Designing a minibinder against bacterial ribonuclease H

Target, ribonuclease H: MPELFAYTDGACSGNPGPGGWGALLQAKNGEDVVKERELYGGEADTTNNRMELLAAINALEALDRPSTLTVVTDSAYVKGGITEWMWGWKKRGWKTSTKKPVKNVDLWQRLDAAAQRHQVTWEWVKGHAGHPENERADELARRGMAPFKG

Starting binder: MKSFEEQMQELWKEFSEVNKRYYKGELSEEDALKLTDKILKKMEKVLKENGRESSEDEPDMEQEIMKFGDMHPEYYKGR

Predicted structure:
């Protein structure tokens, strides 16, 4: 069976400001890409962290059936939330350790729900390390942002 | 005397290790929460002592801790 990958990236011009998100979905047999799908979108007044979250969310929500896939991101914010913070937020009823509302909770909850429909392996890559798929995801994010930059 | 960066790096290492043990099933949720809450309190203190307090615009010190960690992903990537 082909392996599924989602390469994701967010971009924002200003913070807050116009932003975009991109996701490249690929099904691979070994080194061969047998199917792929490009996804992107944007918003006029957003943040980079929200775009990084939306990239992962939309990649997962685009899958019609429960799937096993690797989601690739260069976002320390997304990685930190998934690996360090989210379990505690959920245990506290989506409050921080200081009992405040979790920032971007709307998207964190949506990401959690989307990820639970699948078997997701998260892969973290250093940004701009020359990986072609990550560069394509970056281009998609910029494409999504372009209509909102004016 | 340890620098600000050394103190934060050590605390992030502790924080990440508790999270890792939790995901491996080595700690109950209750124990992991208690341990991480204690570490987060220490991080909050170090940030405040070094002029990195929350403000009215960003009142939650957890957000300040997250921002610091996001700027230093090497602290919690199993490095």
């Amino acid at each position: 069976m082909p392996e599924l990958f989602a390469y994701t990236d967010g971009a924002c011009s200003g913070n807050p400001g116009p932003g975009g998100w991109g996701a490249l979905l690929q099904a691979k047999n070994g080194e061969d890409v047998v199917k792929e799908r490009e996804l992107y979108g944007g918003e006029a007044d957003t943040t980079n962290n929200r775009m990084e979250l939306l990239a992962a969310i939309n990649a997962l929500e685009a899958l019609d059936r429960p799937s096993t896939l690797t989601v690739v991101t260069d976002s320390a914010y997304v990685k930190g939330g998934i690996t360090e913070w989210m379990w505690g937020w959920k245990k506290r009823g989506w409050k921080t350790s200081t009992k405040k509302p979790v920032k971007n909770v709307d998207l964190w909850q949506r990401l959690d729900a989307a990820a639970q429909r699948h078997q997701v392996t998260w892969e973290w890559v250093k940004g701009h390390a020359g990986h072609p798929e990550n560069e394509r995801a970056d281009e998609l994010a910029r494409r999504g942002m372009a209509p909102f930059k004016g | 005397m340890k620098s600000f960066e050394e103190q934060m790096q050590e605390l992030w290492k502790e924080f990440s290790e508790v999270n890792k043990r939790y995901y491996k099933g080595e700690l109950s949720e209750e124990d992991a929460l208690k341990l991480t809450d204690k570490i987060l309190k220490k991080m909050e203190k170090v940030l405040k002592e070094n002029g990195r307090e929350s403000s009215e615009d960003e009142p939650d010190m957890e957000q300040e801790i997250m921002k610091f960690g996001d700027m230093h992903p090497e602290y919690y990537k199993g490095r």

All structures and changes in binding described here come from computation, not measurement.

1. The binder edits Asn19His, Glu29Gly and Asp37Ala leave its predicted hold on the target far looser than that of the starting design, which remains the reference. Asn19 hydrogen-bonds to the target's Glu84 and Trp87, while Glu29 and Asp37 form salt bridges with the target's Lys91 and Arg92. Glycine and alanine cannot supply those charges, and the mutant has no reliable docking arrangement.

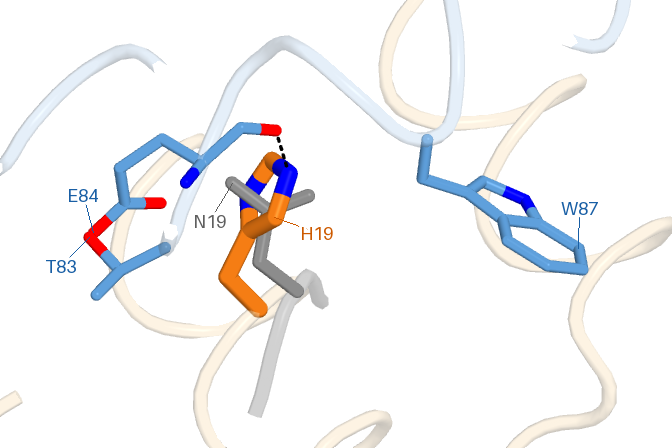
Asn19His near the target's Thr83, Glu84 and Trp87, with the old side chain gray, the new one orange and target residues blue. Only one of the repeated predictions is pictured each time, with dashes for its possible hydrogen bonds; the text counts only contacts that most of the models share.

2. Asp60Phe, Asp70Trp and Tyr76Lys make the binder bind worse in the prediction. In the reference, Asp60 hydrogen-bonds to the target's Thr96 and Thr98, Asp70 rests against its Ala76 and Tyr77, and Tyr76 lies on its Glu84. The binder shifts, and none of the replacements finds a lasting partner.

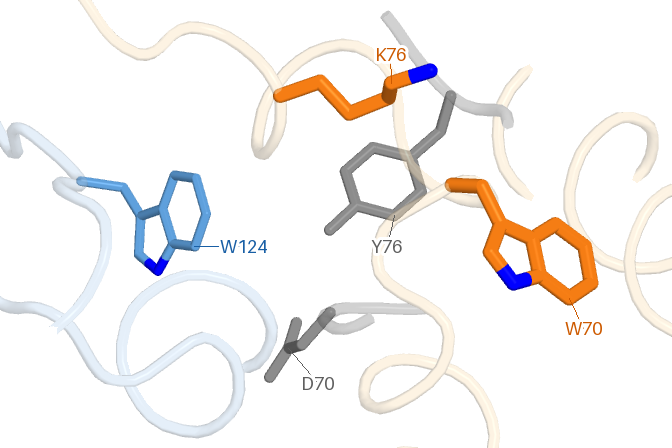
Tyr76Lys and Asp70Trp with the target's Trp124, the old binder overlaid on the new pose.

3. When Glu58Tyr, Asp60Ser and Tyr76Phe are introduced, predicted binding is weakened. Glu58 gives up a salt bridge to the target's Lys103, and all three positions lose steady contact as the binder moves. Removing two acids beside a lysine-rich target loop may be the cost.

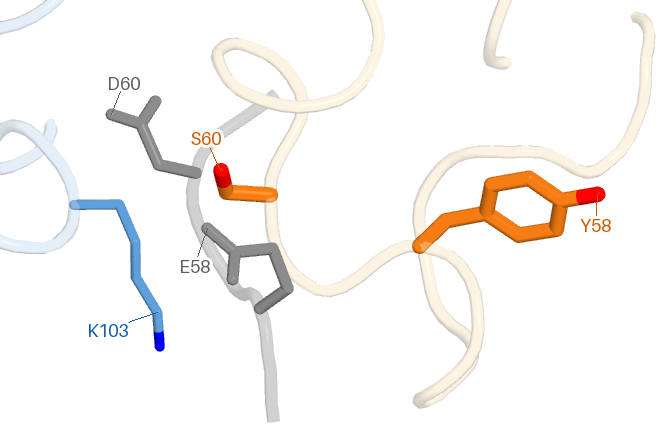
Asp60Ser and Glu58Tyr with the target's Lys103, the old binder overlaid on the new pose.

4. For Tyr23Phe, Glu62Gln and Lys77Gly, the computed verdict is favorable, and this mutant becomes the reference. Phe23 loses a hydrogen bond but keeps its ring on the target's Trp87. Gln62 stays against the target's Trp85 and Thr96, without the bonds to Ser97. Gly77 removes a positive charge near the target's Lys79, and its backbone bonds to the target's Glu84. Relief of repulsion is a plausible cause, though not an isolated one.

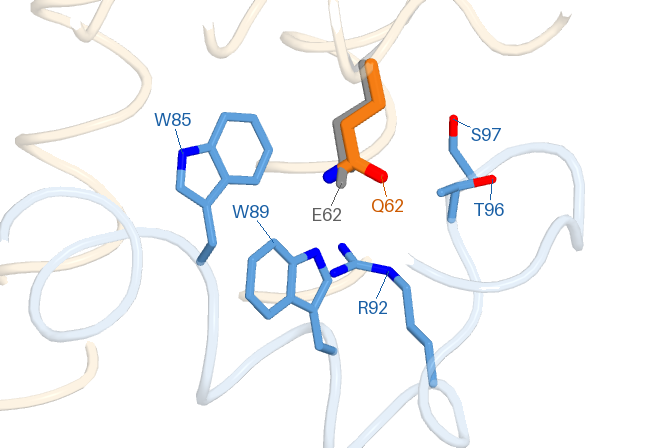
Glu62Gln among the target's Trp85, Trp89, Arg92, Thr96 and Ser97.

5. Put simply, Glu44Ile is expected to make the binder stick less tightly. Glu44, in the second helix, has no steady partner, whereas isoleucine touches the target's Thr98. However, the binder shifts, breaking the links from Glu58 to the target's Lys103 and from Asp60 to its Thr96. A new contact may cost more than it brings.

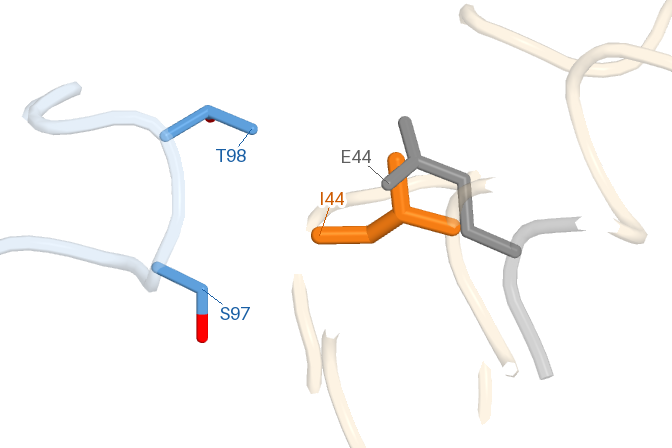
Glu44Ile beside the target's Ser97 and Thr98.

6. Phe23Trp leaves the modelled hold much looser. Either ring lies against the target's Trp87, but elsewhere Trp12 leaves the target's Trp85 and Asp60 loses its bonds to the target's Thr96 and Thr98. The larger ring may disturb how the whole binder sits.

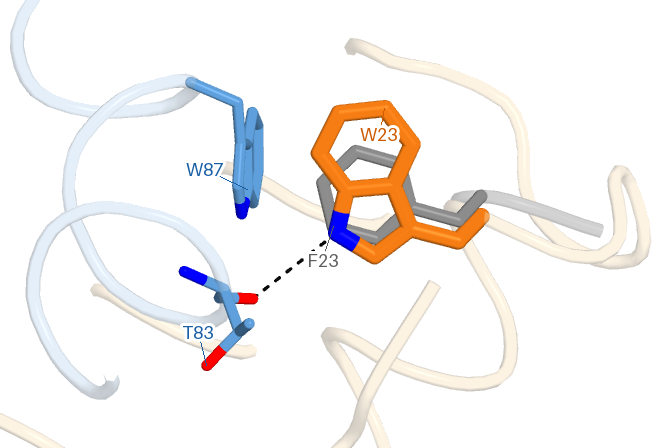
Phe23Trp beside the target's Thr83 and Trp87.

7. With Glu58Asp, Ile65Phe and Gly77His, the binder is predicted to bind about as before, so the reference stays. The shorter Asp58 only grazes the target's Lys103, Phe65 keeps isoleucine's contact with its Trp85, and His77 loses the backbone bond to its Glu84. New contacts in the shifted pose, such as Phe15 against the target's Glu84, may compensate.

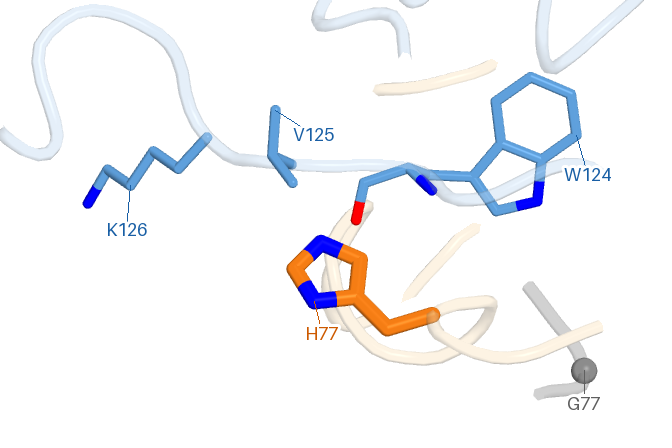
Gly77His with the target's Trp124, Val125 and Lys126, the old binder overlaid on the new pose.

8. When Thr36Trp is introduced, computed binding is greatly weakened. Thr36, in the second helix, hydrogen-bonds to the target's Arg92, while the mutant has no dependable placement. A bulky indole probably cannot fit where this small side chain faces the target.

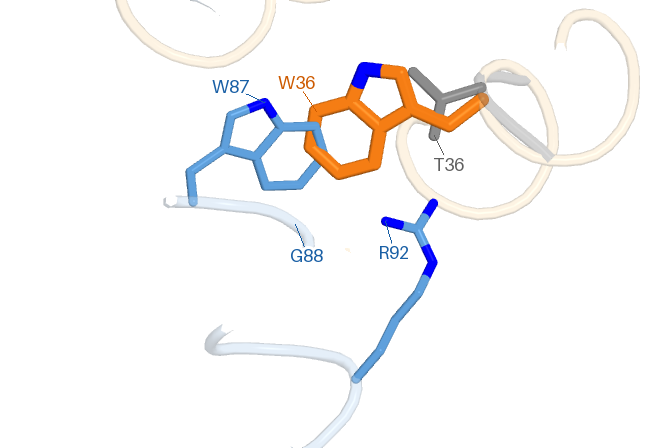
Thr36Trp near the target's Trp87, Gly88 and Arg92, the mutant overlaid on the earlier pose.

9. For Leu40Trp, Pro59Arg and Tyr76Lys, the predicted verdict is strongly unfavorable. Leu40 touches the target's Trp85, Pro59 brushes its Lys100, and Tyr76 covers its Lys79, Gly80 and Glu84. No convincing complex emerges for the mutant. Crowding at 40 and positive charges near target lysines are both possible causes.

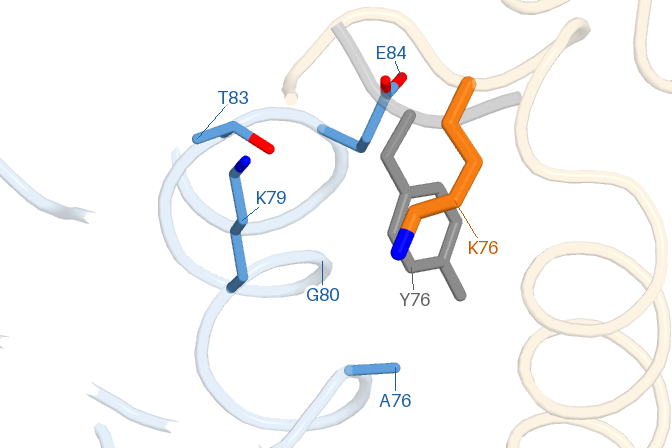
Tyr76Lys near the target's Ala76, Lys79, Gly80, Thr83 and Glu84.

10. Asp70Glu makes the binder stick more tightly in the model, and is carried forward. Both acids sit in a binder loop against the target's Ala76 and Tyr77. The extra methylene may improve the fit, but the unchanged contacts do not explain the gain.

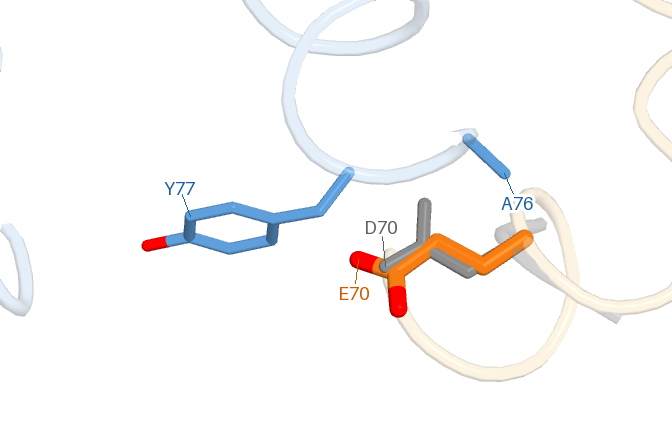
Asp70Glu beside the target's Ala76 and Tyr77.

11. Ala32Pro leaves the predicted hold looser. Proline still touches the target's Trp87, but the binder moves and Glu29 loses its salt bridge to the target's Lys91. Proline lacks the backbone NH that a helix uses for hydrogen bonding, so it may distort the second helix.

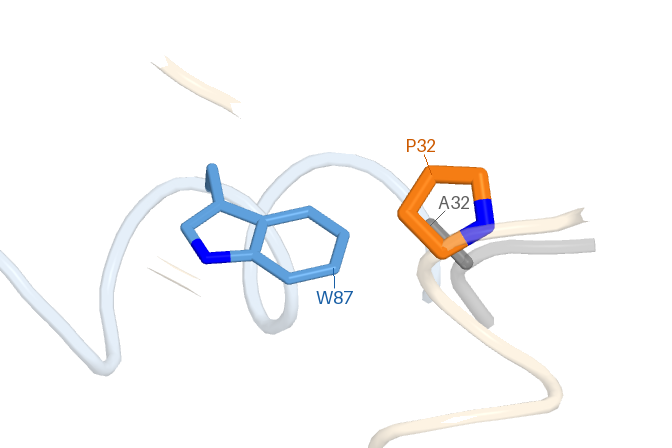
Ala32Pro against the target's Trp87.

12. Phe15Arg, Phe23Thr and Asp60Gln make the binder bind far worse in the computation. They remove the rings resting on the target's Trp85 and Trp87, along with the acid bonded to its Thr96 and Thr98. The mutant cannot be placed with any certainty, plausibly because polar side chains cover tryptophans poorly.

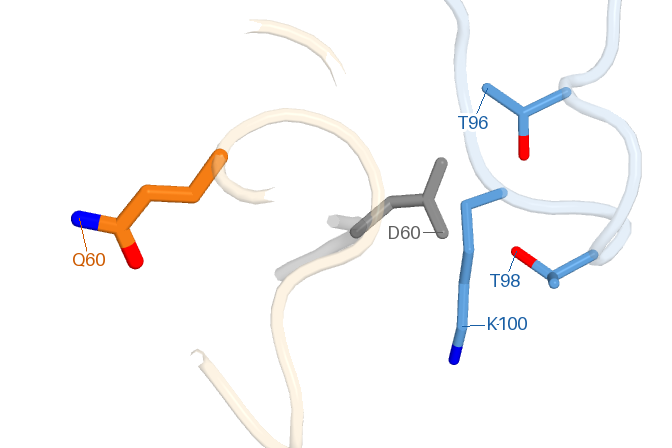
Asp60Gln near the target's Thr96, Thr98 and Lys100, the mutant overlaid on the earlier pose.

13. When Asp60Gln, Met66Arg and Glu70Met are introduced, predicted binding is essentially unchanged, and the reference is kept. Position 66 leaves the target's Tyr77, Trp85 and Trp89, and position 70 also disengages. In the shifted pose, Gln60 trades the target's threonines for its Asn49 and Tyr77. Glutamine is thus tolerable in this setting, which points toward the lost rings as the trouble in mutant 12.

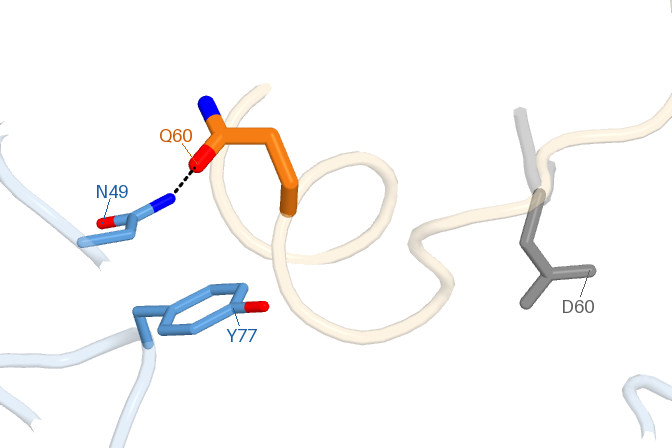
Asp60Gln with the target's Asn49 and Tyr77, the old binder overlaid on the new pose.

14. For Asp60Glu, the modelled verdict is unfavorable. The charge is the same, yet the bonds to the target's Thr96 and Thr98 disappear without replacement, as does the salt bridge from Glu58 to the target's Lys103. Those threonine bonds seem to depend on aspartate's shorter reach.

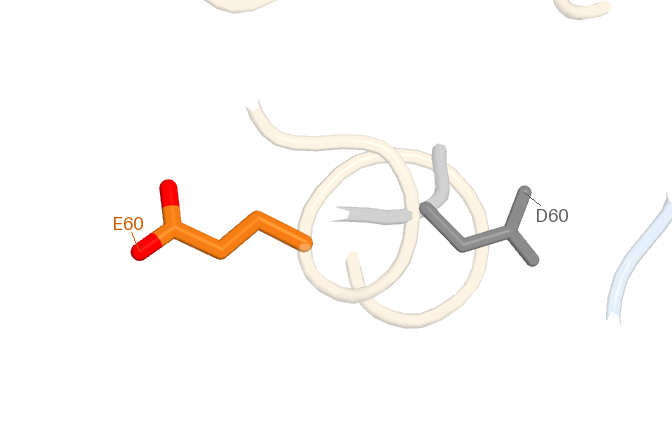
Asp60Glu, the old binder overlaid on the new pose, with no target residue near enough to draw.

15. Tyr22Phe, Glu44Arg and Glu70Asp are expected to make the binder stick less tightly. Phe22 keeps tyrosine's contact with the target's Trp87, and Arg44 leans more fully on its Thr98. But the binder shifts, position 70 disengages, and Ser16 loses its bond to the target's Glu84. Undoing mutant 10 probably contributes.

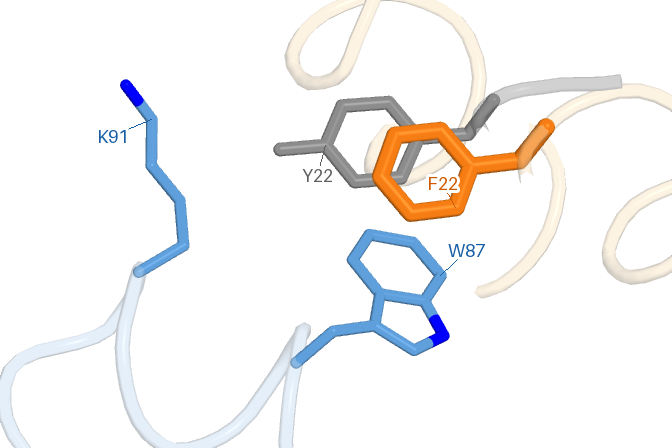
Tyr22Phe beside the target's Trp87 and Lys91.

16. Gln62Glu leaves the predicted hold tighter, giving a new reference. The restored glutamate keeps its contacts with the target's Trp85, Trp89 and Thr96, and adds hydrogen bonds to the side chain and backbone of its Ser97. A carboxylate accepts such bonds well. In hindsight, mutant 4 probably gained through its other edits.

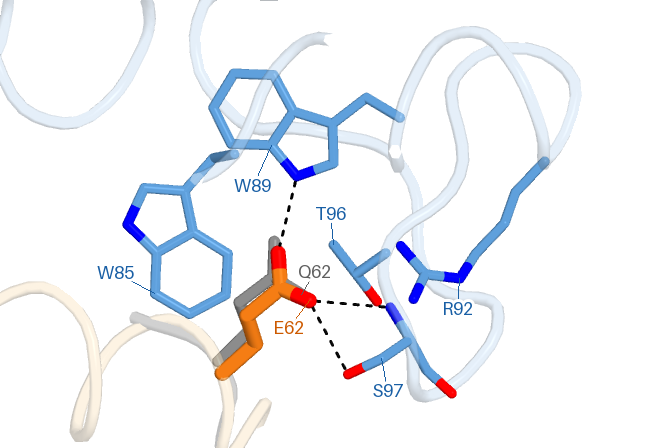
Gln62Glu among the target's Trp85, Trp89, Arg92, Thr96 and Ser97.

17. Ser16Arg makes the binder bind worse in the model. Ser16, in the first helix, hydrogen-bonds to the target's Glu84, whereas arginine hardly meets it. Opposite charges need suitable geometry to pair, and arginine is probably too long here.

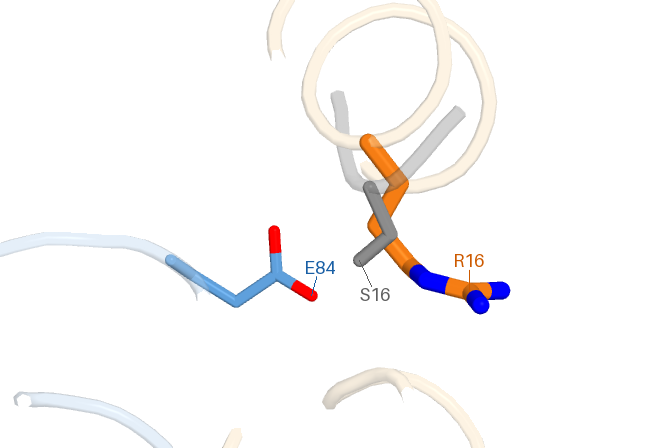
Ser16Arg beside the target's Glu84.

18. When Leu33Phe, Glu56Lys and Gly77Lys are introduced, computed binding is weakened. Phe33 adds the target's Arg92 to leucine's contacts with its Trp87 and Lys91. Position 56 remains unpaired, while position 77 loses its backbone bond to the target's Glu84. Added positive charge near a lysine-rich surface may outweigh the extra packing.

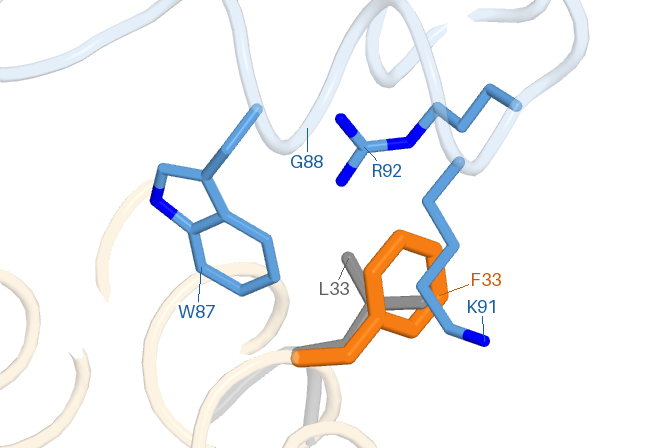
Leu33Phe near the target's Trp87, Gly88, Lys91 and Arg92.

19. For Glu62Ile, Pro73Glu and Tyr76Phe, the predicted verdict is favorable, and the edits are kept. Ile62 gives up glutamate's hydrogen bonds and only skims the target's Trp85. Glu73 exchanges proline's contacts with the target's Ala76 and Lys79 for a salt bridge to its Lys126, and Phe76 moves from the target's Lys79, Gly80 and Glu84 to its Ala76. The binder resettles, with Glu58 now bonded to the target's Trp89 and Ser97, much as Glu62 was. This may explain why losing Glu62 is affordable, but no single edit can be credited.

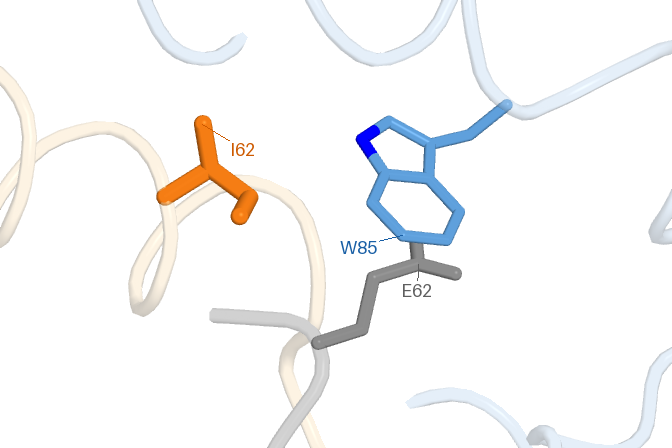
Glu62Ile with the target's Trp85, the old binder overlaid on the new pose.

Mutant 19 is the best design overall, predicted to bind far better than the start. It carries Tyr23Phe, Glu62Ile, Asp70Glu, Pro73Glu, Tyr76Phe and Lys77Gly.

Final binder: MKSFEEQMQELWKEFSEVNKRYFKGELSEEDALKLTDKILKKMEKVLKENGRESSEDEPDMIQEIMKFGEMHEEYFGGR

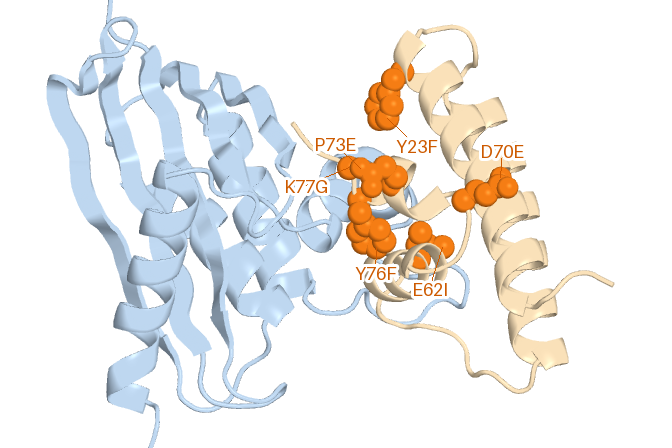
The final complex, with the target pale blue, the binder pale orange and side chains changed from the start as orange spheres.

The predictions favor covering the target's exposed tryptophans with well-fitted, largely nonpolar side chains. Binder Trp12, Phe15, Leu40 and Pro59 meet Trp85, while Tyr22, Phe23, Ala32 and Leu33 surround Trp87. Short polar residues suit the spaces beside them: binder Ser16 and Asn19 bond to the target's Glu84, and Thr36 to its Arg92.

They also favor acids facing the target's basic residues, with binder Glu29, Asp37 and Glu73 pairing with Lys91, Arg92 and Lys126. A glutamate, at binder position 62 or 58 depending on the pose, suits the target's Trp89 and Ser97. Binder Arg79 pairs with the target's Glu123, so positive charge has a place where it finds a partner. Length matters too: in the poses tested, aspartate beats glutamate at binder position 60, and the reverse holds at 70.

The predictions disfavor tryptophan at binder positions 23 and 36, proline at 32, arginine at 16 and isoleucine at 44. Less certainly, since these edits come in groups, they argue against stripping the rings from 15 and 23 or adding positive charge near the target's lysines.